# Minibinder design against 3-hydroxyanthranilate 3,4-dioxygenase

Target sequence: MRELKPFNFREWIDQHRHLLKPPVCNKQVFEDTEFIIMVVGGPNRRKDYHYDEGEEFFYQIEGDMVLKIMEDGKPKDIRIREGDIFLLPPRIPHSPQRFADTVGLVIERKRRPSEKDGLLWYCDNCSNLLYEEYFQLENIEKDLPPVFERFYSSKENRTCKKCGTVMEVP

Starting binder: SLEELVEKAYEELKKDVESREGEYQEAYKKWLKSKKSDLRALKTPEEVMELAKVIKATLDAWYEALN

Here is the predicted structure of the unmutated complex.
Amino acid sequence: MRELKPFNFREWIDQHRHLLKPPVCNKQVFEDTEFIIMVVGGPNRRKDYHYDEGEEFFYQIEGDMVLKIMEDGKPKDIRIREGDIFLLPPRIPHSPQRFADTVGLVIERKRRPSEKDGLLWYCDNCSNLLYEEYFQLENIEKDLPPVFERFYSSKENRTCKKCGTVMEVP
Amino acid sequence: SLEELVEKAYEELKKDVESREGEYQEAYKKWLKSKKSDLRALKTPEEVMELAKVIKATLDAWYEALN
Repeated sequence: MRELKPFNFREWIDQHRHLLKPPVCNKQVFEDTEFIIMVVGGPNRRKDYHYDEGEEFFYQIEGDMVLKIMEDGKPKDIRIREGDIFLLPPRIPHSPQRFADTVGLVIERKRRPSEKDGLLWYCDNCSNLLYEEYFQLENIEKDLPPVFERFYSSKENRTCKKCGTVMEVP
Repeated sequence: SLEELVEKAYEELKKDVESREGEYQEAYKKWLKSKKSDLRALKTPEEVMELAKVIKATLDAWYEALN
């Protein structure tokens, strides 16, 4: 059972700043909880979009971020400036773009058994869908690596069927 | 030799995984260990380096997906 004692969030962030940079880049504030509360740094280089069936809450504590989303097949960039909050509705593919020396708060909900997570990739040139895969996220150790591996290992999956552009393995 | 390239590529990935402190470090180690035979099955240096890139990209993406 967790100790019923508040702690200073800024002091906690300061103590964990070394984890808010590569190779780590994030730290979960509380473990094994209904609210998944993470402090996230940067920079990142991710190309994948994530899909989940819950809302995601964003708050930029230090510096800015850009949340790329895909809405009705159209890419859109949502700038979340220092001090801004943003609530992403369910089932919108999104890809956080994070910069060096920034600090964000992200809150998600624990998944229900019937819910699916998704990973998606879109062409850098024309935004056509390259690949999408949905799965029940029960075990990060088992569920995530095969999806990334299937995408990156297949030049066919990385090749845009509309314009022919190939997404390179980074 | 091809065997030496495989071992070097694997050791570089292993060092990378060992530098990734955090709650999922043991999962990364276990997953990487499962890829060693895949690397050893390859027949050309180009194939080895391409799979090593895929493994690295997978580790990076897996790590960042927790954001």

All structures and binding effects here are computed predictions that only experiments could confirm.

## E23→K + E64→D

What happens when the starting binder takes E23→K + E64→D? The calculation shows no clear preference, and the start remains the running best. K23 turns a like-charge approach to target E31 into a salt bridge and hydrogen-bonds to target Q28. The shorter D64, however, loses packing on target N44 and hydrogen bonds to the backbone of target R45 and R46. Gain and loss may cancel.

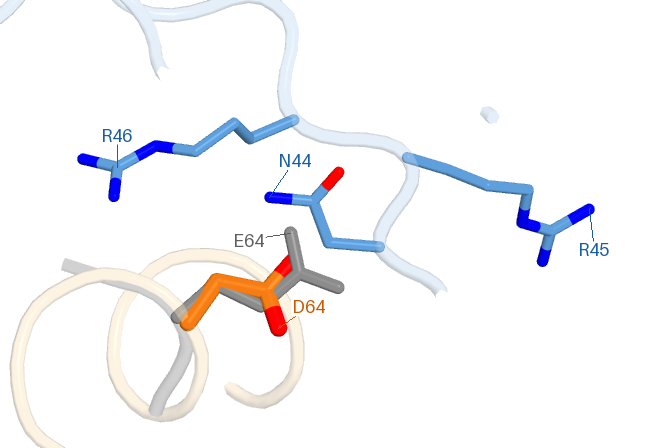
E64→D beside target N44, R45 and R46, with the old side chain gray, the new one orange and target residues blue. In every panel, a dashed line is a polar contact in that particular model; the text counts only contacts that most of the models share.

## A61→L

How does A61→L fare in the binder's third helix? This variant is more likely to bind, by the model, and becomes the running best. Alanine touches target F148, while leucine reaches Y152 as well. The longer nonpolar side chain probably fills space against these aromatic rings.

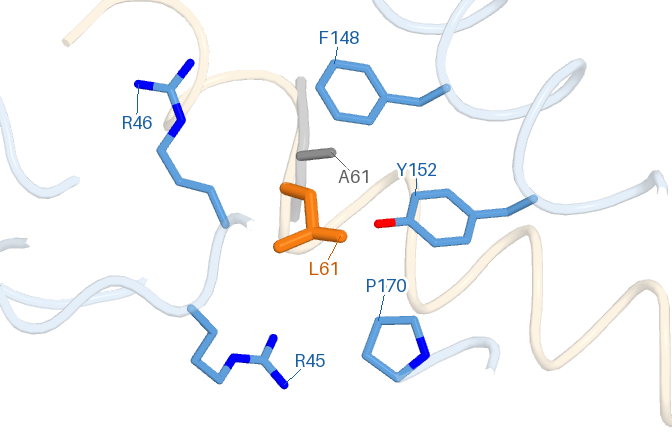
A61→L with target R45, R46, F148, Y152 and P170.

## E21→H + A65→Y

What does E21→H + A65→Y do? The calculation disfavors it relative to the running best. H21 finds target H18 and L19, and Y65 trades alanine's contact with target F148 for H50 and L144. Meanwhile binder D60 loses its salt bridge to target R45, and binder E64 loses hydrogen bonds to the neighboring target backbone. The bulky tyrosine may displace the helix, though neither mutation is tested alone.

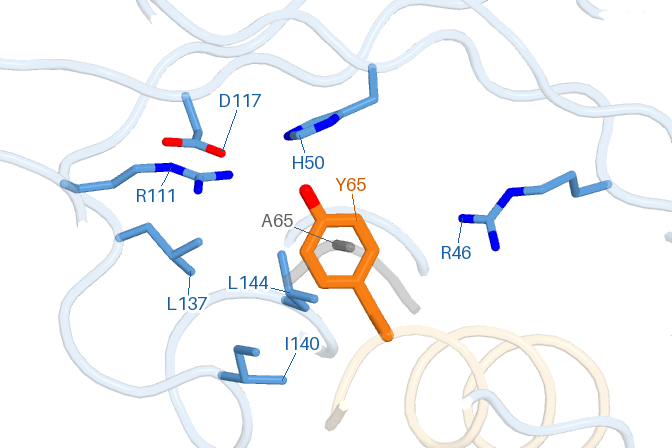
A65→Y, with the old binder laid onto the new pose, near target R46, H50, I140 and L144.

## E23→I + V54→Y

Is E23→I + V54→Y more or less likely to bind? Far less, by the model, which cannot place the binder reliably. In the running best, E23 pairs with target K27, and V54 nestles among target E149, Y152, S153 and V169. Isoleucine cannot form a salt bridge and tyrosine may be too large, but there are no dependable new contacts to check.

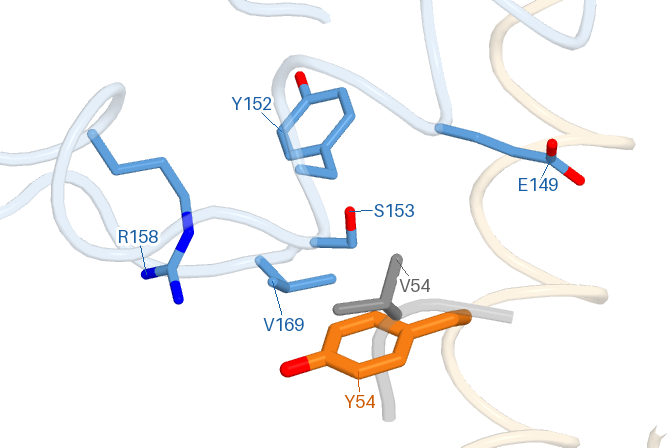
V54→Y with target E149, Y152, S153, R158 and V169.

## D60→Q

What follows from neutralizing a binder charge with D60→Q? The variant is disfavored by the calculation. Aspartate forms a salt bridge with target R45, whereas glutamine rests against target P23 instead. That packing seems a poor exchange for a negative charge beside an arginine.

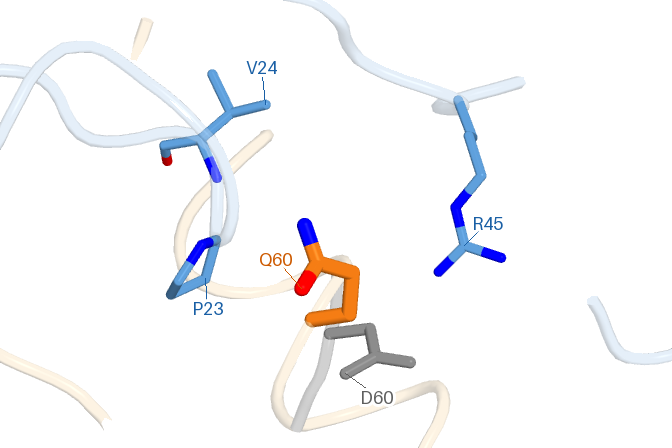
D60→Q with target P23, V24 and R45.

## Y24→N + Y63→D

How does the binder respond to Y24→N + Y63→D? It is much less likely to bind, by the model. In the running best, Y24 lies against target V24 and hydrogen-bonds to N26, while Y63 covers target I140. Their small polar replacements only graze the target. Lost aromatic surface is a plausible cause, though each mutation's share is unknown.

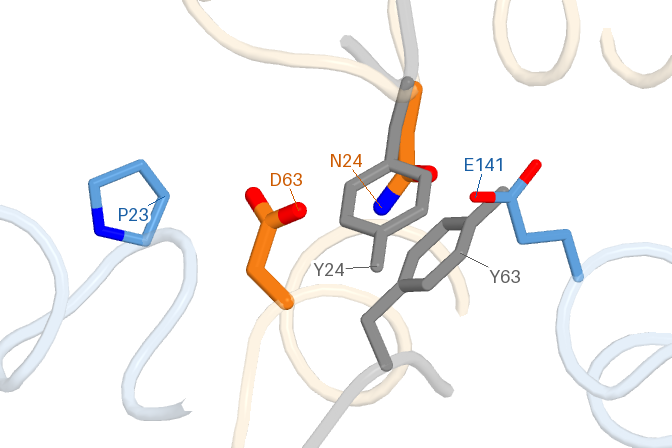
Y63→D and Y24→N near target P23 and E141, with the old binder laid onto the new pose.

## L66→F

What is the effect of L66→F, near the binder's C-terminus? The calculation rates it about level with the running best, which stays. Phenylalanine keeps leucine's contact with target I140 and adds I36, M38 and L137. This nonpolar patch apparently has room for a ring, but extra contacts need not bring a predicted gain.

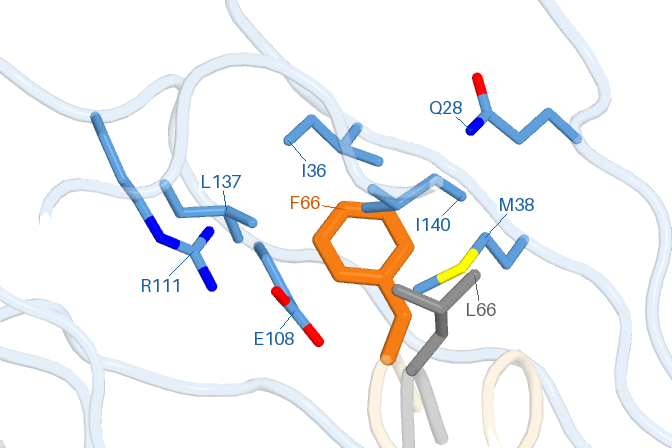
L66→F with target I36, M38, L137 and I140.

## A57→R + L66→I

Where does A57→R + L66→I leave the design? It is strongly disfavored by the calculation. I66 still touches target I140. R57 keeps alanine's contact with target P170, adds Y152 and hydrogen-bonds to the backbone of R45, but brings positive charge close to that arginine. Binder D60 also loses its salt bridge there. Repulsion is a reasonable suspect, although isoleucine may contribute.

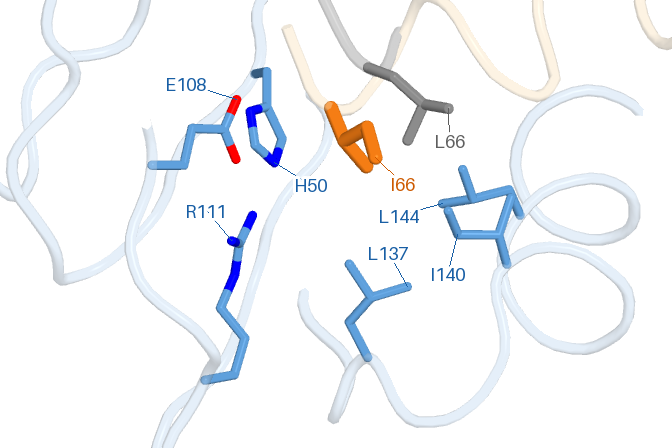
L66→I with target H50, L137, I140 and L144.

## L61→V

What does the smaller side chain of L61→V do? By the model, it makes binding far less likely. Valine keeps target F148 but no longer reaches Y152, and binder D60 loses its salt bridge to target R45. Together with the alanine comparison, this suggests that position 61 needs leucine's reach as well as its nonpolar character.

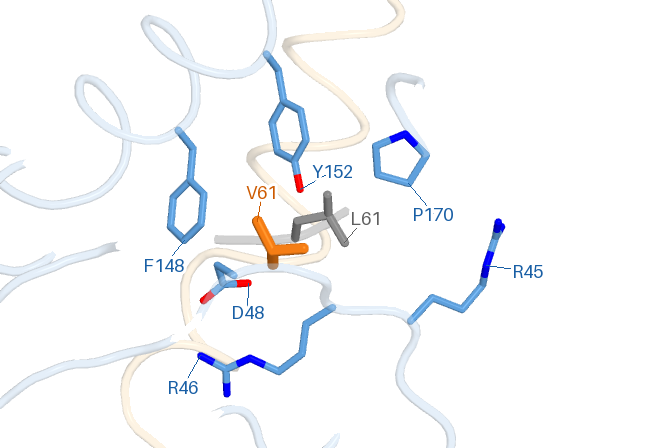
L61→V with target R45, R46, F148 and Y152.

## R20→E + Y24→W

How does R20→E + Y24→W compare with the running best? The calculation heavily disfavors it. E20 touches target P23 just as arginine does, but W24 leaves target V24 and N26 for E141. Binder E64 also loses hydrogen bonds to the backbone of target R45 and R46. The charge reversal, the larger ring or both could be responsible.

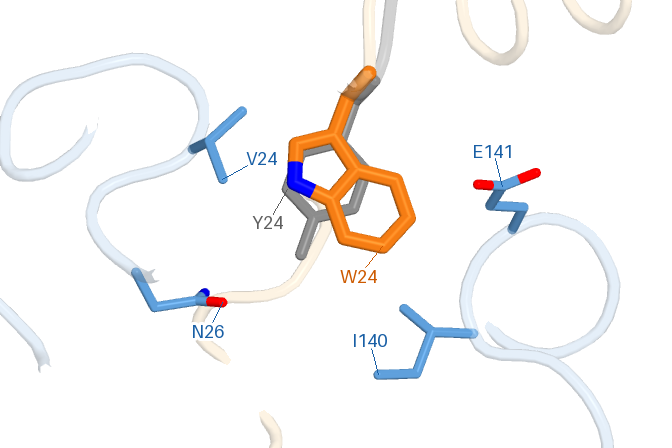
Y24→W with target V24, N26, I140 and E141.

## E64→K

Does reversing a binder charge with E64→K matter? The variant is about as likely to bind, by the model, and is not carried forward. Lysine gives up glutamate's hydrogen bonds to the target backbone and lies along target P23, V24, C25 and N44. The bond from its own backbone to target R46 survives, which may explain the tolerance.

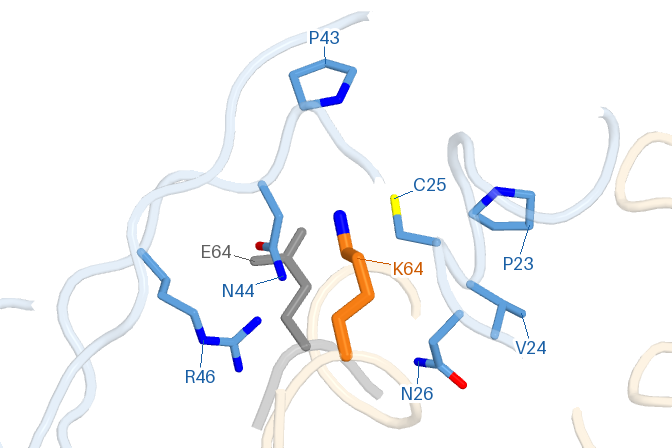
E64→K with target P23, V24, C25, N44 and R46.

## E23→P + V54→I

What comes of E23→P + V54→I? This pair is less likely to bind, by the model. Proline removes the salt bridge to target K27 and restricts the binder's loop. Isoleucine meets the same target residues as valine, namely E149, Y152, S153 and V169, so its added bulk finds no new partner. Either mutation could account for the decline.

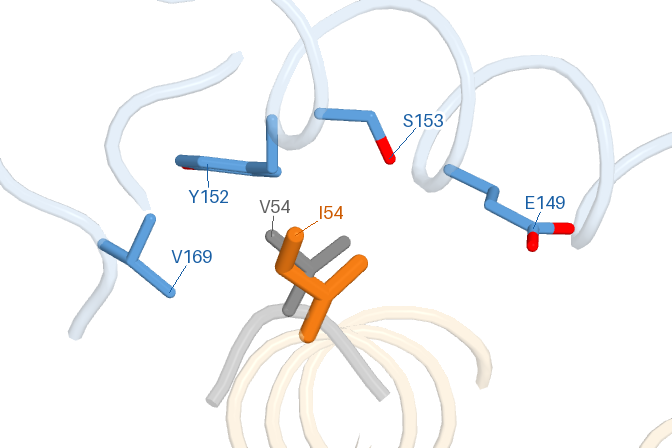
V54→I with target E149, Y152, S153 and V169.

## N67→Q

What happens when N67→Q lengthens the binder's last side chain? The calculation favors this variant, which becomes the running best. Asparagine packs against target V40 and bonds to R98 through its backbone. Glutamine keeps V40, adds packing on target P96 and R98, and hydrogen-bonds to R98, while its backbone bonds to target H50 and H94. The extra reach probably seats the terminus better, even though binder D60's salt bridge is absent in this pose.

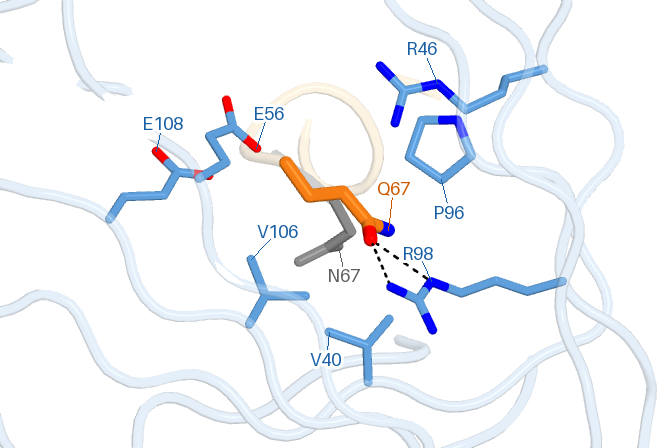
N67→Q with target V40, R46, P96 and R98.

## E50→F + T58→V

How does E50→F + T58→V fare in the third helix? It is more likely to bind, by the model, and takes over as the running best. F50 exchanges a salt bridge with target R158 for packing on S153 and V169. V58 keeps threonine's contacts with target P145 and F148 and adds E149. Covering this surface with nonpolar groups may be what helps, but the credit belongs to the pair.

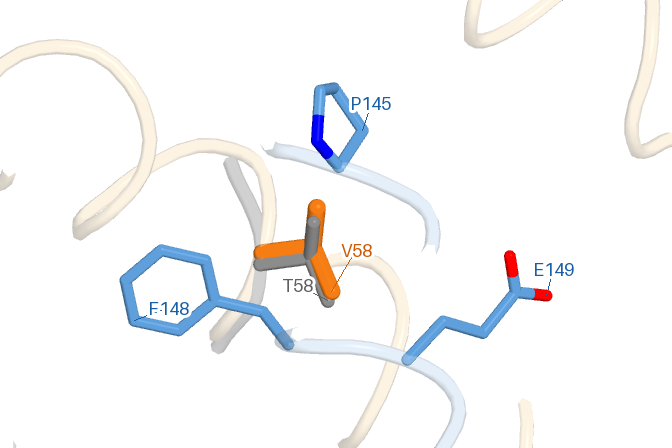
T58→V with target P145, F148 and E149.

## Y63→W + E64→Q

What does the calculation make of Y63→W + E64→Q? It finds little difference, so the running best is unchanged. W63 preserves the packing on target I140 and E141 and the backbone bond to N26, losing tyrosine's hydrogen bond to E141. Q64 retains its backbone bond to target R46 and adds a bond to the backbone of P23. The main contacts appear to survive both mutations.

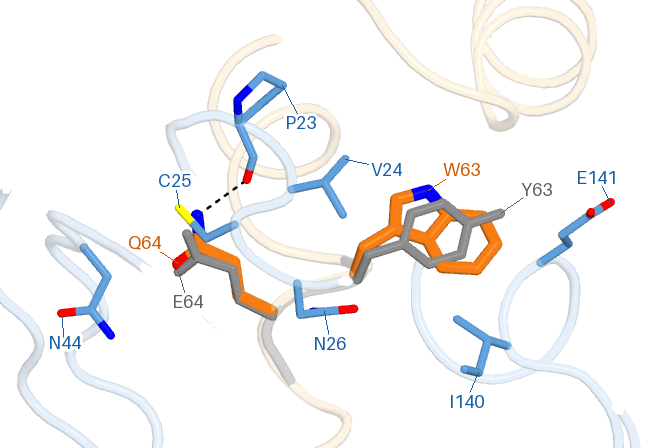
E64→Q and Y63→W with target P23, N26, I140 and E141.

## V54→H

What is the outcome of V54→H? The variant is strongly disfavored by the calculation, and no trustworthy pose emerges. Valine fits among target E149, Y152, S153 and V169, where a larger, polar ring probably cannot. The earlier tyrosine and isoleucine variants also fit a preference for a small side chain, although each carries a second mutation.

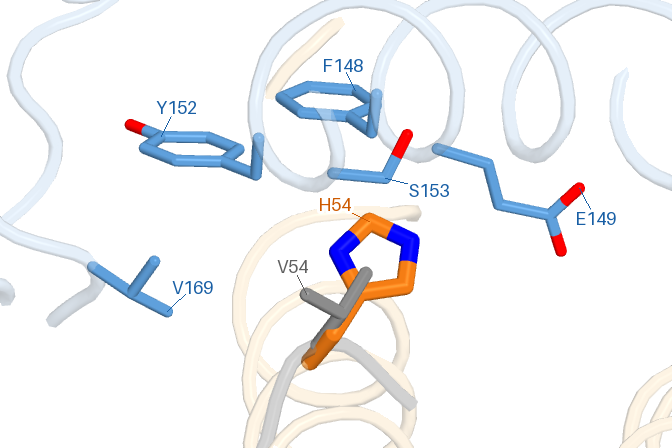
V54→H with target E149, Y152, S153 and V169.

## R20→K

How does R20→K, which keeps the positive charge, affect the binder? Binding becomes much less likely, by the model. Arginine rests on target P23, but lysine finds no stable partner. The pose shifts, binder E23 loses its salt bridge to target K27, and binder Y24 and Y28 leave target V24. Arginine's flat guanidinium group may help position this loop in a way charge alone cannot.

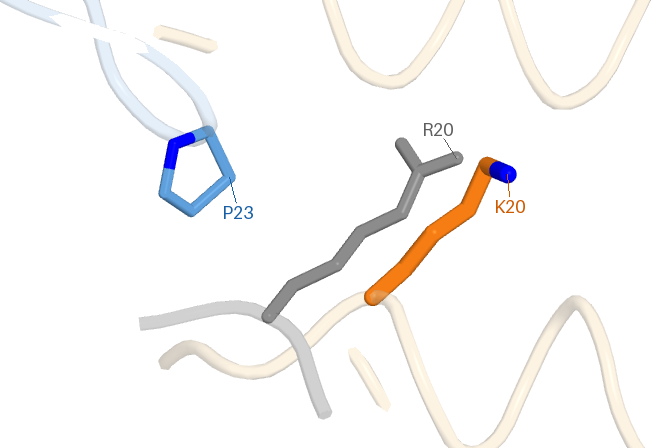
R20→K with target P23.

## L66→V + Q67→R

What does L66→V + Q67→R do at the binder's tail? The calculation disfavors it. V66 only brushes target M38 and I140, which leucine packs against. R67 touches target M38 and V40 but loses glutamine's contacts with P96, R98 and H94. Both mutations appear to loosen the tail, and their effects cannot be separated.

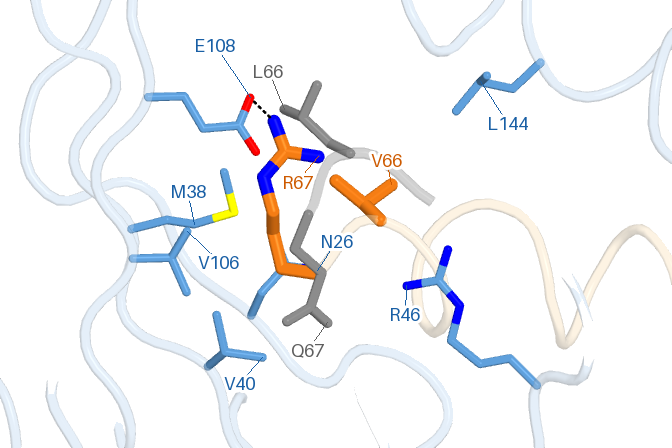
Q67→R and L66→V with target M38, V40, R46 and L144.

## Y28→F + V58→M

How does Y28→F + V58→M turn out? It is far less likely to bind than the running best, by the model. F28 moves from target V24 to E141, and M58 keeps target P145 and F148 but loses E149. Binder Y24 and Y63 also lose packing on target V24 and I140, respectively. This suggests a wider disturbance, which the contacts cannot assign to either mutation.

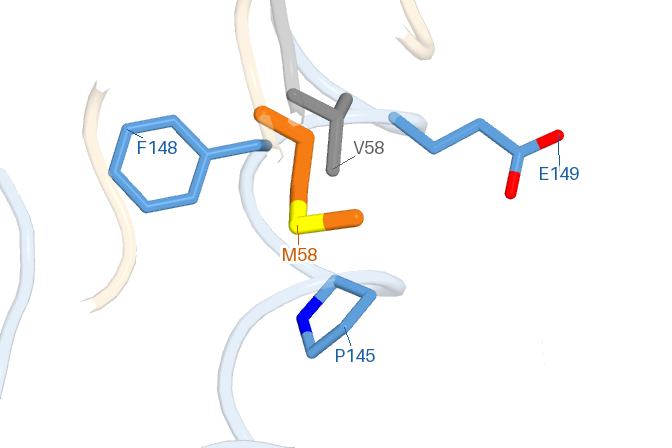
V58→M with target P145, F148 and E149.

## What this target wants

The overall best carries A61→L + N67→Q + E50→F + T58→V. It has a confidently predicted interface and is far more likely to bind than the start, by the model.

Final binder: SLEELVEKAYEELKKDVESREGEYQEAYKKWLKSKKSDLRALKTPEEVMFLAKVIKAVLDLWYEALQ

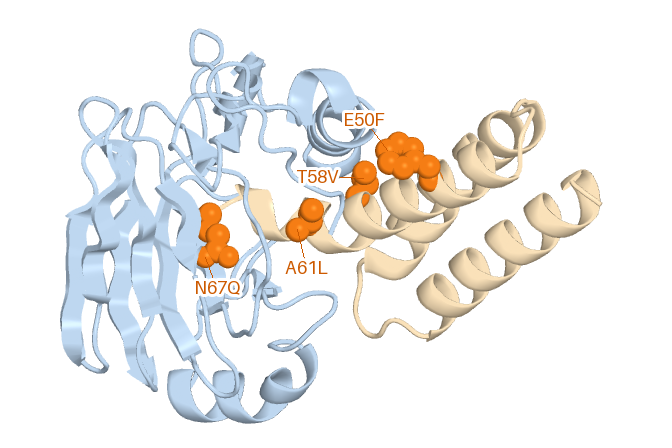
The final complex, with the target pale blue, the binder pale orange and side chains that differ from the start as orange spheres.

The predictions favor a closely fitted nonpolar face on the binder's third helix, against target P145, F148, Y152 and V169. That means leucine at 61, a compact valine at 54, and F50 together with V58. Binder W62 lies against target E141, L144 and P145, though it is never varied. Near target I140, the binder accepts tyrosine or tryptophan at 63 and leucine or phenylalanine at 66.

Among the binder's polar positions, the predictions favor glutamine at 67 reaching target R98, aspartate at 60 facing target R45, and arginine at 20 on target P23. Binder Y24 and Y28 are best kept against target V24, although the evidence comes from paired mutations. Position 64 is permissive, probably because its lasting bond to target R46 uses the backbone.

The calculations argue against rings at binder position 54, shortening L61, and even lysine in place of R20. Less certainly, they discourage arginine at 57 or 67, bulk at 65, and small polar residues at 24 and 63.